# Mutating a minibinder against a Cetobacterium phosphoesterase

The binder covers a patch of a Cetobacterium phosphoesterase made of two helices and their adjoining loops. Aromatic and other nonpolar side chains lie there alongside acidic and polar ones. The binder, an 81-residue miniprotein, meets this surface mainly with its fourth helix and the loop before it.

Target sequence: MKILIITDSHGNTNKIYDIISQESPNIIIWTGDHSWDGEECSFAFPDIKFYIVRGNCDIFDRKFNDNEIFDIDGIKIFITHGHLYNVKKEMYTLEAIAEKYDVDAVCFGHTHIPYYEEKNGIKYFNPGALKDNRYGVLLIENKELIFSYKEIK

Starting binder: MSPEEIAEKLRNVRSMTVREAQRAAQSAMRSQYSISLSDAEEILSVAERAIFIRGPRDRSPANRAIRQIAFIAKAIIRRSQ

Modelled complex:
């Protein structure tokens, strides 16, 4: 199973068609800034399942939540932009929430900085910003989660 | 359908059928590597106007196809830079 992880598009959606064509994903996670960029994309690609949350710049969005947890094949994934958990300064607030929810992974954004760490059995992943030509791929094989940083030029 | 025909159909979006919108999206996809930058810029402009006219949150099959055309046009423009 292939999942795209996209964040911090900030209106820069000109790369999406090529990313989708190259990766052929089953699911797209869109962690905000802007949630409306993800929604626009979801209208165009009805065969792809989208999970969209709001970022700090999505103050007028009344459709999407700030956080989501979804389950795929028994794997629990917490989706957040990260701004509510102060991820630009520290990770411990987000880590505490992820532990409370007993999730297997957290996908986030906000910092525009690629990030991968594993702490206490939980994988934390930020692909960096789409506006900076960055996105992420999550492969799920035999209940194993493999995160990769990607770039598109 | 030629890039000019795609643009003309999109300019007349109020009379555009679902099948016409889907054929236009398919044509844009099939010919995306032969569409010129200037044609892609025009297609994007008229596609975005068509989406606005129909409603930015319209999820109908016609509007879905028009959005696909817009995303393809954006990709063509980006590749040209």
């Amino acid at each position: 199973m292939k999942i795209l992880i996209i964040t911090d598009s900030h209106g820069n959606t000109n790369k999406i068609y090529d990313i989708i064509s190259q990766e052929s994903p089953n699911i797209i996670i869109w962690t905000g800034d802007h949630s409306w960029d993800g929604e626009e994309c979801s209208f165009a690609f009805p065969d792809i399942k989208f999970y969209i949350v709001r970022g700090n710049c999505d103050i007028f969005d009344r459709k999407f939540n700030d956080n989501e947890i979804f389950d795929i094949d028994g794997i629990k994934i917490f989706i957040t932009h990260g701004h509510l958990y102060n991820v630009k300064k520290e990770m411990y607030t987000l880590e505490a929430i992820a532990e409370k929810y007993d999730v297997d992974a957290v996908c986030f954004g906000h910092t525009h900085i690629p990030y991968y760490e594993e702490k206490n059995g939980i994988k934390y992943f930020n692909p960096g910003a789409l506006k900076d030509n960055r996105y992420g791929v999550l492969l799920i094989e035999n209940k194993e989660l493999i995160f990769s940083y990607k770039e598109i030029k | 359908m030629s890039p000019e025909e795609i643009a003309e159909k999109l300019r007349n979006v109020r009379s555009m059928t679902v099948r016409e919108a889907q054929r236009a999206a398919q044509s844009a996809m099939r010919s995306q590597y032969s569409i010129s930058l200037s044609d892609a810029e025009e297609i994007l402009s008229v596609a975005e106007r068509a989406i606005f006219i129909r409603g930015p949150r319209d999820r109908s099959p016609a509007n879905r196809a028009i959005r696909q055309i817009a995303f393809i046009a954006k990709a063509i423009i980006r590749r040209s830079q």

At the start, binder F71 lies among target I16, E40, C41, A44 and F45, while binder R57, R67, R78 and R79 form salt bridges with the target's acidic residues. Every structure here is computed, and every binding outcome is judged from those modelled interfaces rather than measured.

Each step makes one mutation in the working design, meaning the best binder so far, and is compared with it.

## Step 1: R64T

Q: What happens when R64, in the binder's fourth helix, becomes threonine?

A: Predicted binding is greatly improved. Threonine keeps arginine's contacts with target A44 and P46 and adds a hydrogen bond to the backbone of target F43. Binder R57 now meets target F43 and binder R59 hydrogen-bonds to target S42, although binder F71 leaves target F45. A short polar side chain probably lets this region sit more snugly. R64T is carried forward.

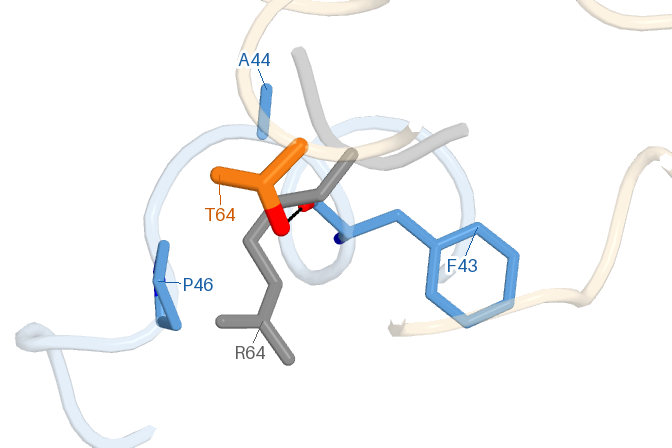
R64T beside target F43, A44 and P46, with the old side chain gray, the new one orange and target residues blue. Dashes in these pictures mark polar contacts in a single prediction; the text follows the consensus of the predictions, so the two can differ.

## Step 2: R78S

Q: How does serine fare in place of R78, near the end of the same helix?

A: It comes out ahead in the prediction. Arginine touches target N14 and K15 and hydrogen-bonds to the backbone of K153. Serine keeps only N14, but a backbone hydrogen bond appears between that residue and binder A75. Removing bulk and positive charge beside target K15 may help the helix settle. R78S joins the working design.

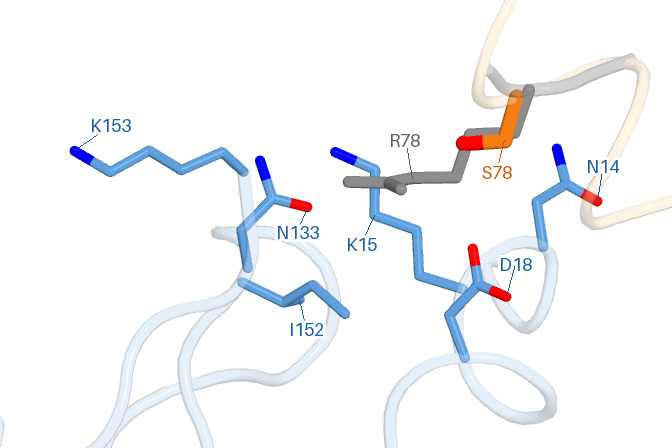
R78S with target N14, K15, D18 and K153.

## Step 3: R79K

Q: What follows from exchanging the neighbouring R79 for lysine?

A: Predicted affinity decreases sharply. Both side chains form a salt bridge with target D18, and binder S78 even gains contact with target K15, so the contacts do not explain the drop. The geometry of arginine's broad guanidinium group may matter. R79 stays.

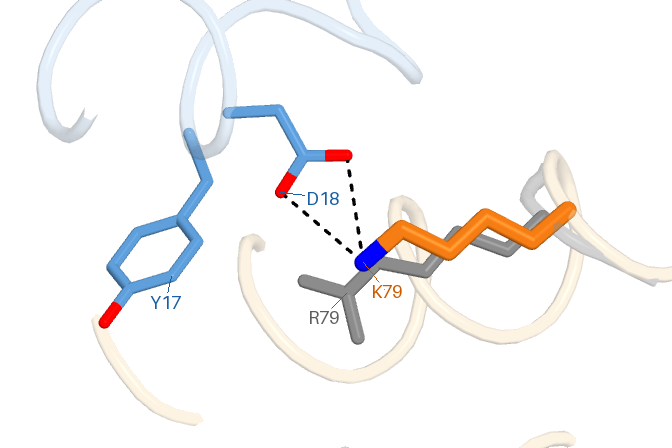
R79K next to target Y17 and D18.

## Step 4: F71T

Q: F71 sits midway along the fourth helix. What does threonine do there?

A: It is predicted to weaken binding greatly. The ring rests against target I16, E40, C41 and A44, whereas threonine touches Y17 and F45. Binder T64, K74 and A75 also lose their hydrogen bonds to the target, suggesting that the ring positions the whole helix. The working design keeps F71.

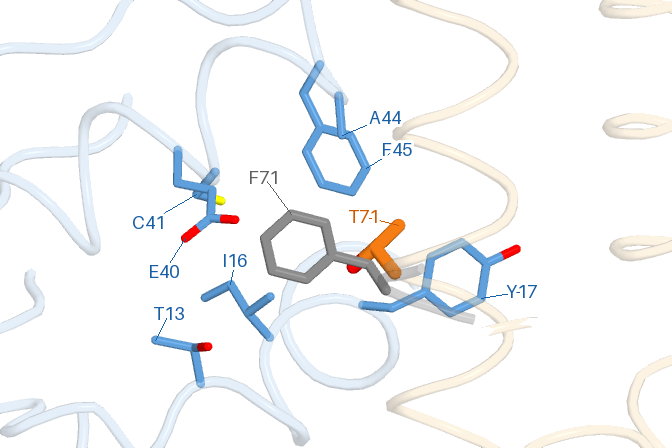
F71T among target I16, Y17, E40, C41, A44 and F45.

## Step 5: A75L

Q: One turn further along, what is the effect of replacing A75 with leucine?

A: The variant falls far behind in the prediction. The backbone hydrogen bond to target N14 survives, but the side chain trades target Y17 for K15 and D18, and binder K74 loses its hydrogen bond to target T13. Leucine seems too large for alanine's niche and ends up against charged neighbours. A75 is retained.

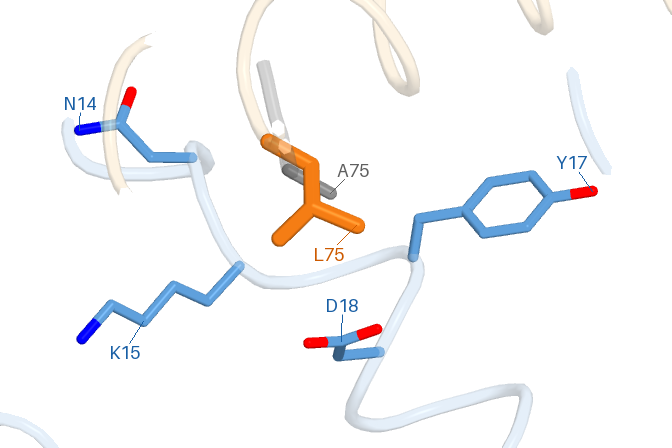
A75L near target N14, K15, Y17 and D18.

## Step 6: R67Y

Q: R67, in the fourth helix, forms a salt bridge with target E40. What if it becomes tyrosine?

A: Predicted affinity increases. Tyrosine gives up the salt bridge but still lies against target E40, F43 and A44, and binder K74 now pairs with E40. A flat ring plausibly suits this partly nonpolar surface while the lysine balances the charge. R67Y is carried forward.

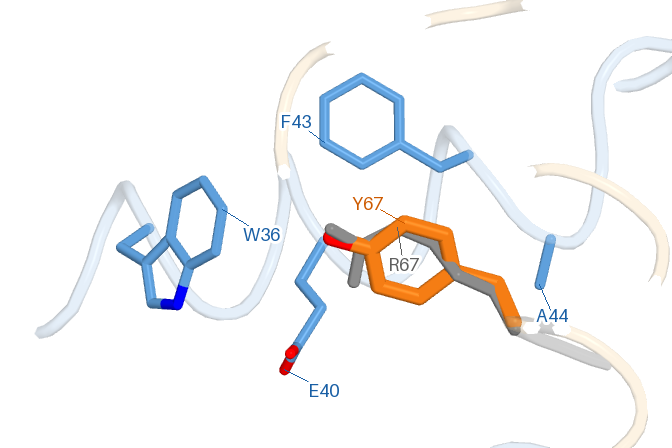
R67Y with target W36, E40, F43 and A44.

## Step 7: Y67I

Q: How does isoleucine compare with the tyrosine now at position 67?

A: Predicted binding is much reduced. Isoleucine touches target F43 and A44 but no longer reaches E40, and binder R59 loses its hydrogen bond to target S42. Nonpolar character alone appears insufficient without the reach that tyrosine and arginine share. Y67 stays.

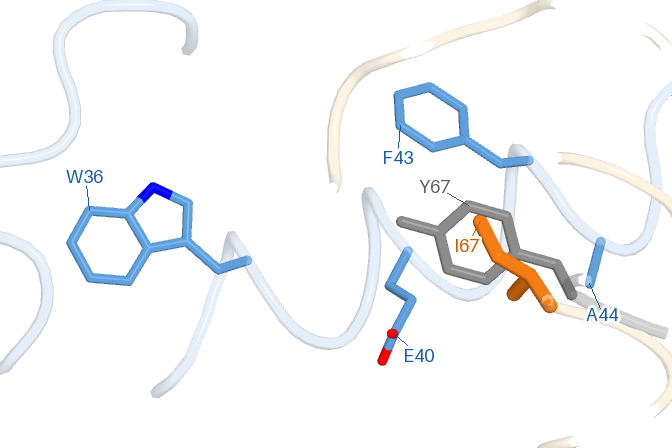
Y67I facing target W36, E40, F43 and A44.

## Step 8: R79A

Q: What happens with alanine in place of R79, near the binder's C-terminus?

A: This mutation is predicted to weaken binding greatly. The salt bridge to target D18 disappears, and alanine finds no lasting contact to replace it. Binder R57 also fits less closely against target E39. This end of the helix probably loses an anchor, and R79 is kept.

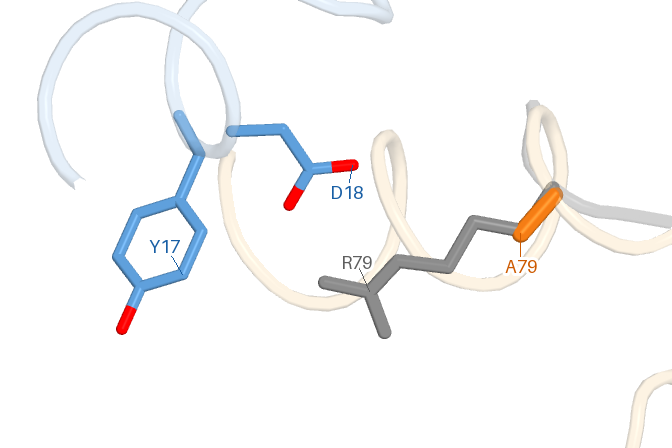
R79A beside target Y17 and D18.

## Step 9: R59H

Q: R59, in the loop before the fourth helix, lies near positively charged target K63. What does histidine change?

A: Predicted binding is essentially unchanged. Histidine keeps the hydrogen bond to target S42 and the contact with F43, without the like-charge pairing. Binder R57 gains a salt bridge to target E40 as binder K74 loses its own, and binder P56 and R57 lose packing against target W36 and E39, respectively. Gains and losses may cancel. The working design keeps R59.

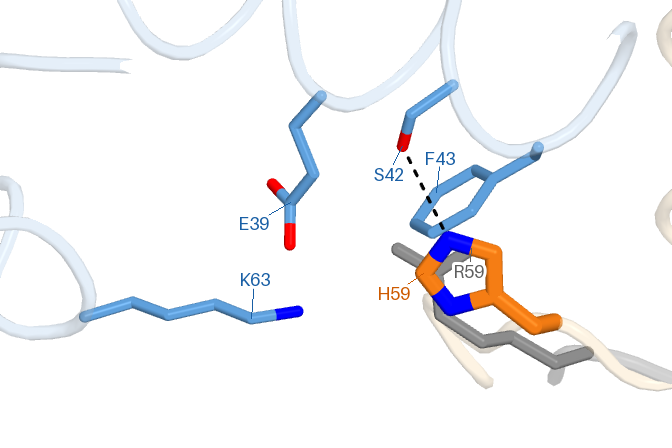
R59H with target E39, S42, F43 and K63.

## Step 10: F71W

Q: How does tryptophan fare in place of the central F71?

A: It comes out behind in the prediction. The larger ring keeps phenylalanine's partners and adds target T13 and Y17. However, binder T64 and K74 lose their hydrogen bonds to target F43 and T13, and binder P56 leaves target W36. The extra bulk may displace the rest of the interface. F71 remains.

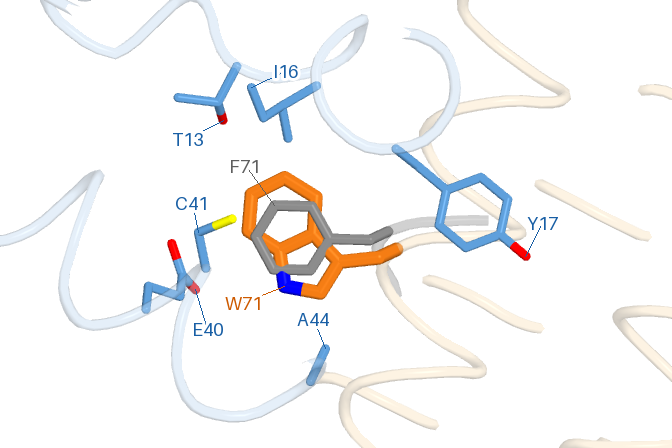
F71W among target T13, I16, Y17, E40, C41 and A44.

## Step 11: Q32M

Q: Q32, in another binder loop, only grazes target Y17. What does methionine do there?

A: Predicted affinity decreases. Methionine settles against target Y17, and binder F71 gains contact with the same ring. These added contacts leave the decline unexplained. Q32 stays.

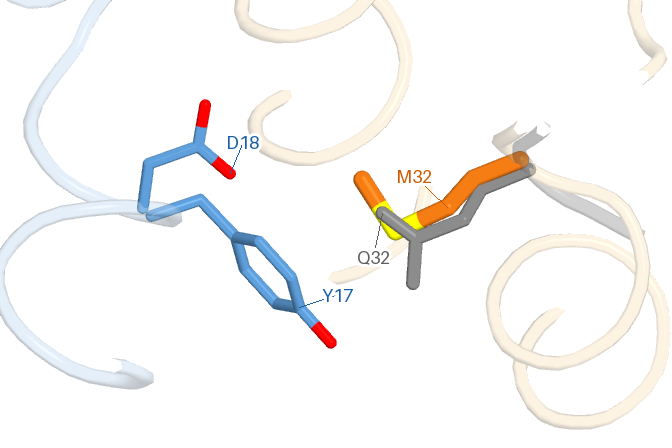
Q32M near target Y17 and D18.

## Step 12: R79N

Q: What results from putting neutral, polar asparagine at binder position 79?

A: Predicted binding is reduced. The salt bridge with target D18 becomes a hydrogen bond, while binder Q32 gains contact with target Y17 and its own hydrogen bond to D18. These neutral interactions apparently replace arginine's only in part, and the mutation is set aside.

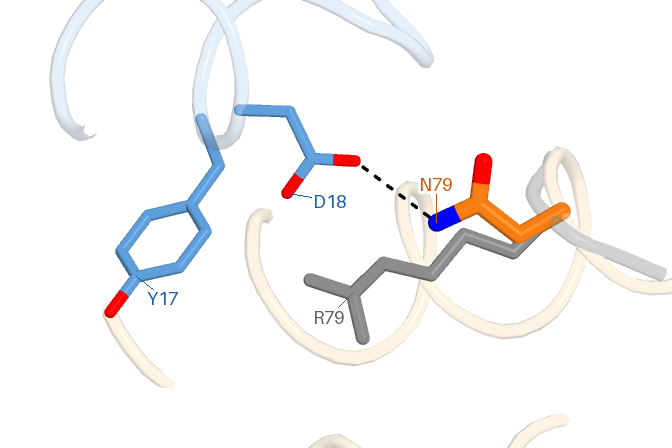
R79N with target Y17 and D18.

## Step 13: F71Y

Q: Tyrosine adds a hydroxyl to the ring of binder F71. What is the effect?

A: The two designs come out about level in the prediction. Tyrosine keeps the contacts with target I16, E40, C41 and A44, and hydrogen-bonds to E40 and the C41 backbone. Those bonds may only repay the cost of taking the hydroxyl out of water. The working design keeps F71.

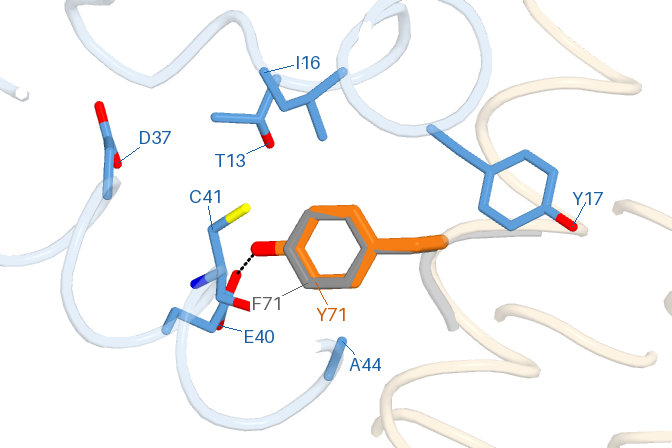
F71Y among target I16, D37, E40, C41 and A44.

## Step 14: T64M

Q: What happens when T64, early in the fourth helix, becomes methionine?

A: The mutation is predicted to weaken binding. Methionine still touches target P46 but loses the hydrogen bond to the F43 backbone. Binder R59, Q68 and K74 also lose their polar links to target S42, A44 and E40, respectively. Together with the arginine result, this suggests that long side chains fit poorly here. T64 is retained.

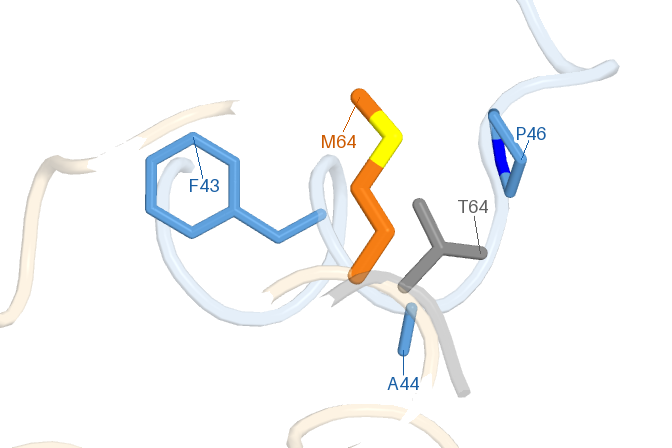
T64M beside target F43, A44 and P46.

## Step 15: K74R

Q: How does arginine compare with lysine at position 74 of that helix?

A: Predicted affinity holds about steady. Arginine keeps the salt bridge with target E40 and the contact with N14, but lacks the hydrogen bond to T13. The charge pairing may matter more than that bond. K74 stays.

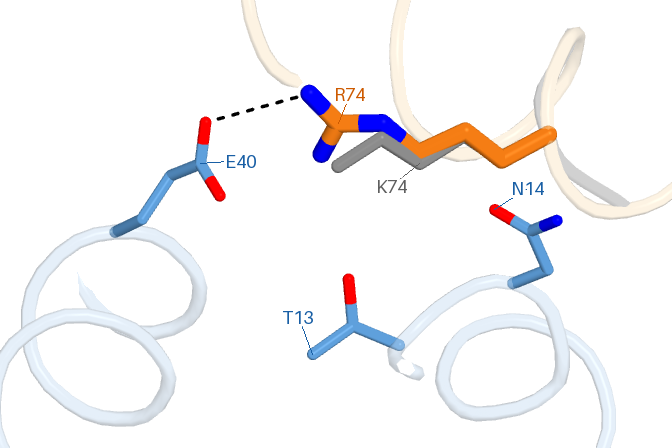
K74R with target T13, N14 and E40.

## Step 16: R57F

Q: Binder loop residue R57 lies against target W36, E39 and F43. What does phenylalanine do in its place?

A: The variant comes out behind in the prediction. Phenylalanine loses the salt bridge to target E39 and merely brushes F43, while binder P56 loses contact with target W36. Arginine probably suits this site because it can lie along the rings and reach the acid too. R57 is kept.

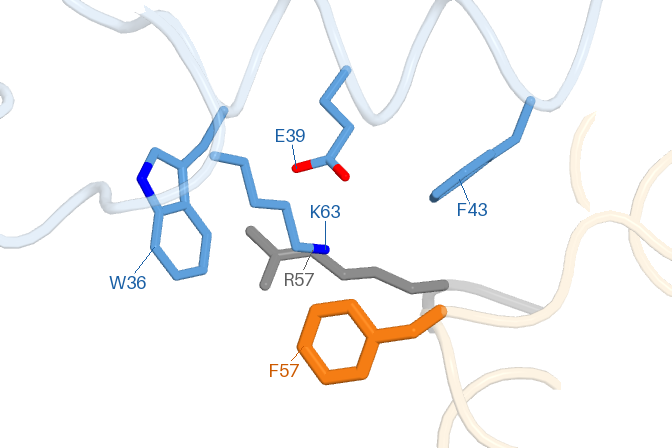
R57F near target W36, E39, F43 and K63.

## Step 17: R79H

Q: What about histidine at binder position 79, opposite target D18?

A: Predicted binding is reduced. A hydrogen bond replaces the salt bridge to target D18, and binder S78 gains contact with target K15. Shorter than arginine and usually neutral, histidine seems to be only a partial substitute, much like asparagine. R79 remains.

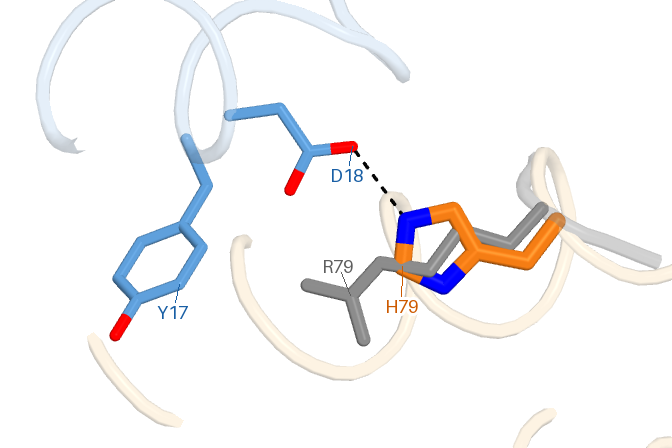
R79H next to target Y17 and D18.

## Step 18: F71I

Q: How does isoleucine, nonpolar and branched, fare in place of binder F71?

A: Predicted affinity decreases. Isoleucine keeps target I16 and A44 but exchanges E40 and C41 for Y17 and F45. The backbone hydrogen bond between binder A75 and target N14 is also lost. Isoleucine probably fills the site better than threonine does, but less well than a six-membered ring. F71 stays.

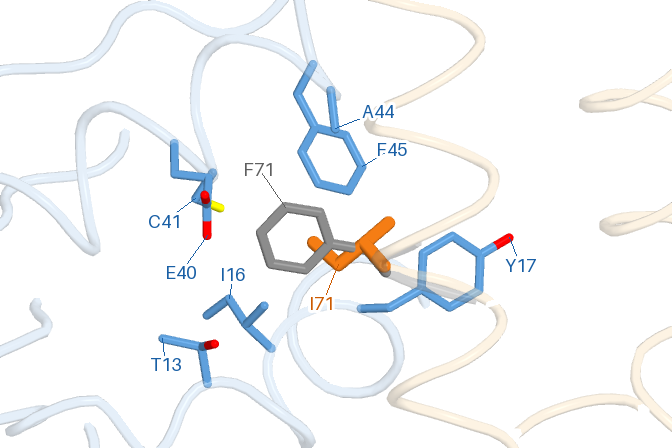
F71I among target I16, Y17, E40, C41, A44 and F45.

## Step 19: M29A

Q: What follows from shortening M29, in the binder's second helix, to alanine?

A: Predicted binding is about the same. Either side chain makes only glancing contact with target Y17, so the position appears to contribute little to the interface. The working design keeps M29.

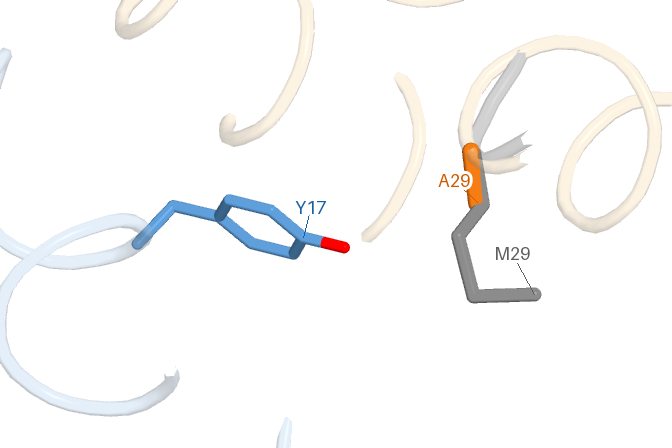
M29A near target Y17.

## The design with R64T, R67Y and R78S

The best design overall carries R64T, R67Y and R78S. It comes out far ahead of the start in the prediction, and its interface is modelled with confidence.

Final binder: MSPEEIAEKLRNVRSMTVREAQRAAQSAMRSQYSISLSDAEEILSVAERAIFIRGPRDRSPANTAIYQIAFIAKAIISRSQ

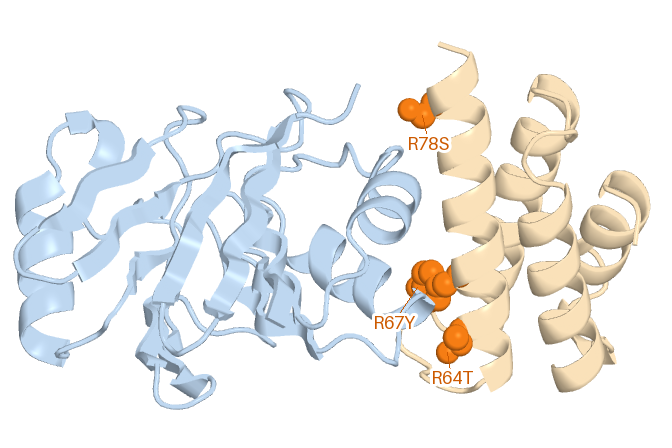
The whole final complex, with the target pale blue, the binder pale orange and the side chains that differ from the start as orange spheres.

## What this target wants from a binder

At the centre, the predictions favor a six-membered aromatic ring at binder position 71, against target I16, E40, C41 and A44. Phenylalanine and tyrosine serve about equally, while tryptophan, isoleucine and especially threonine fall behind. Nearby, they favor tyrosine at binder position 67, spanning target E40, F43 and A44, and threonine at binder position 64, hydrogen-bonded to the target's F43 backbone.

Around this core, the favored designs pair positive side chains with the target's acids: binder R57 with E39, lysine or arginine at binder position 74 with E40, and binder R79 with D18. No replacement tried at 79 matches arginine, not even lysine. Beside target N14, small residues are preferred, with alanine at binder position 75 and serine at 78. Binder positions 29 and 59 tolerate the mutations tried.

The predictions argue against long side chains at binder position 64, isoleucine at 67, bulk at 75 or 78, and the nonpolar replacements tried at 32 and 57. Extra contact at one position does not by itself raise predicted affinity, so each mutation is best judged across the whole interface.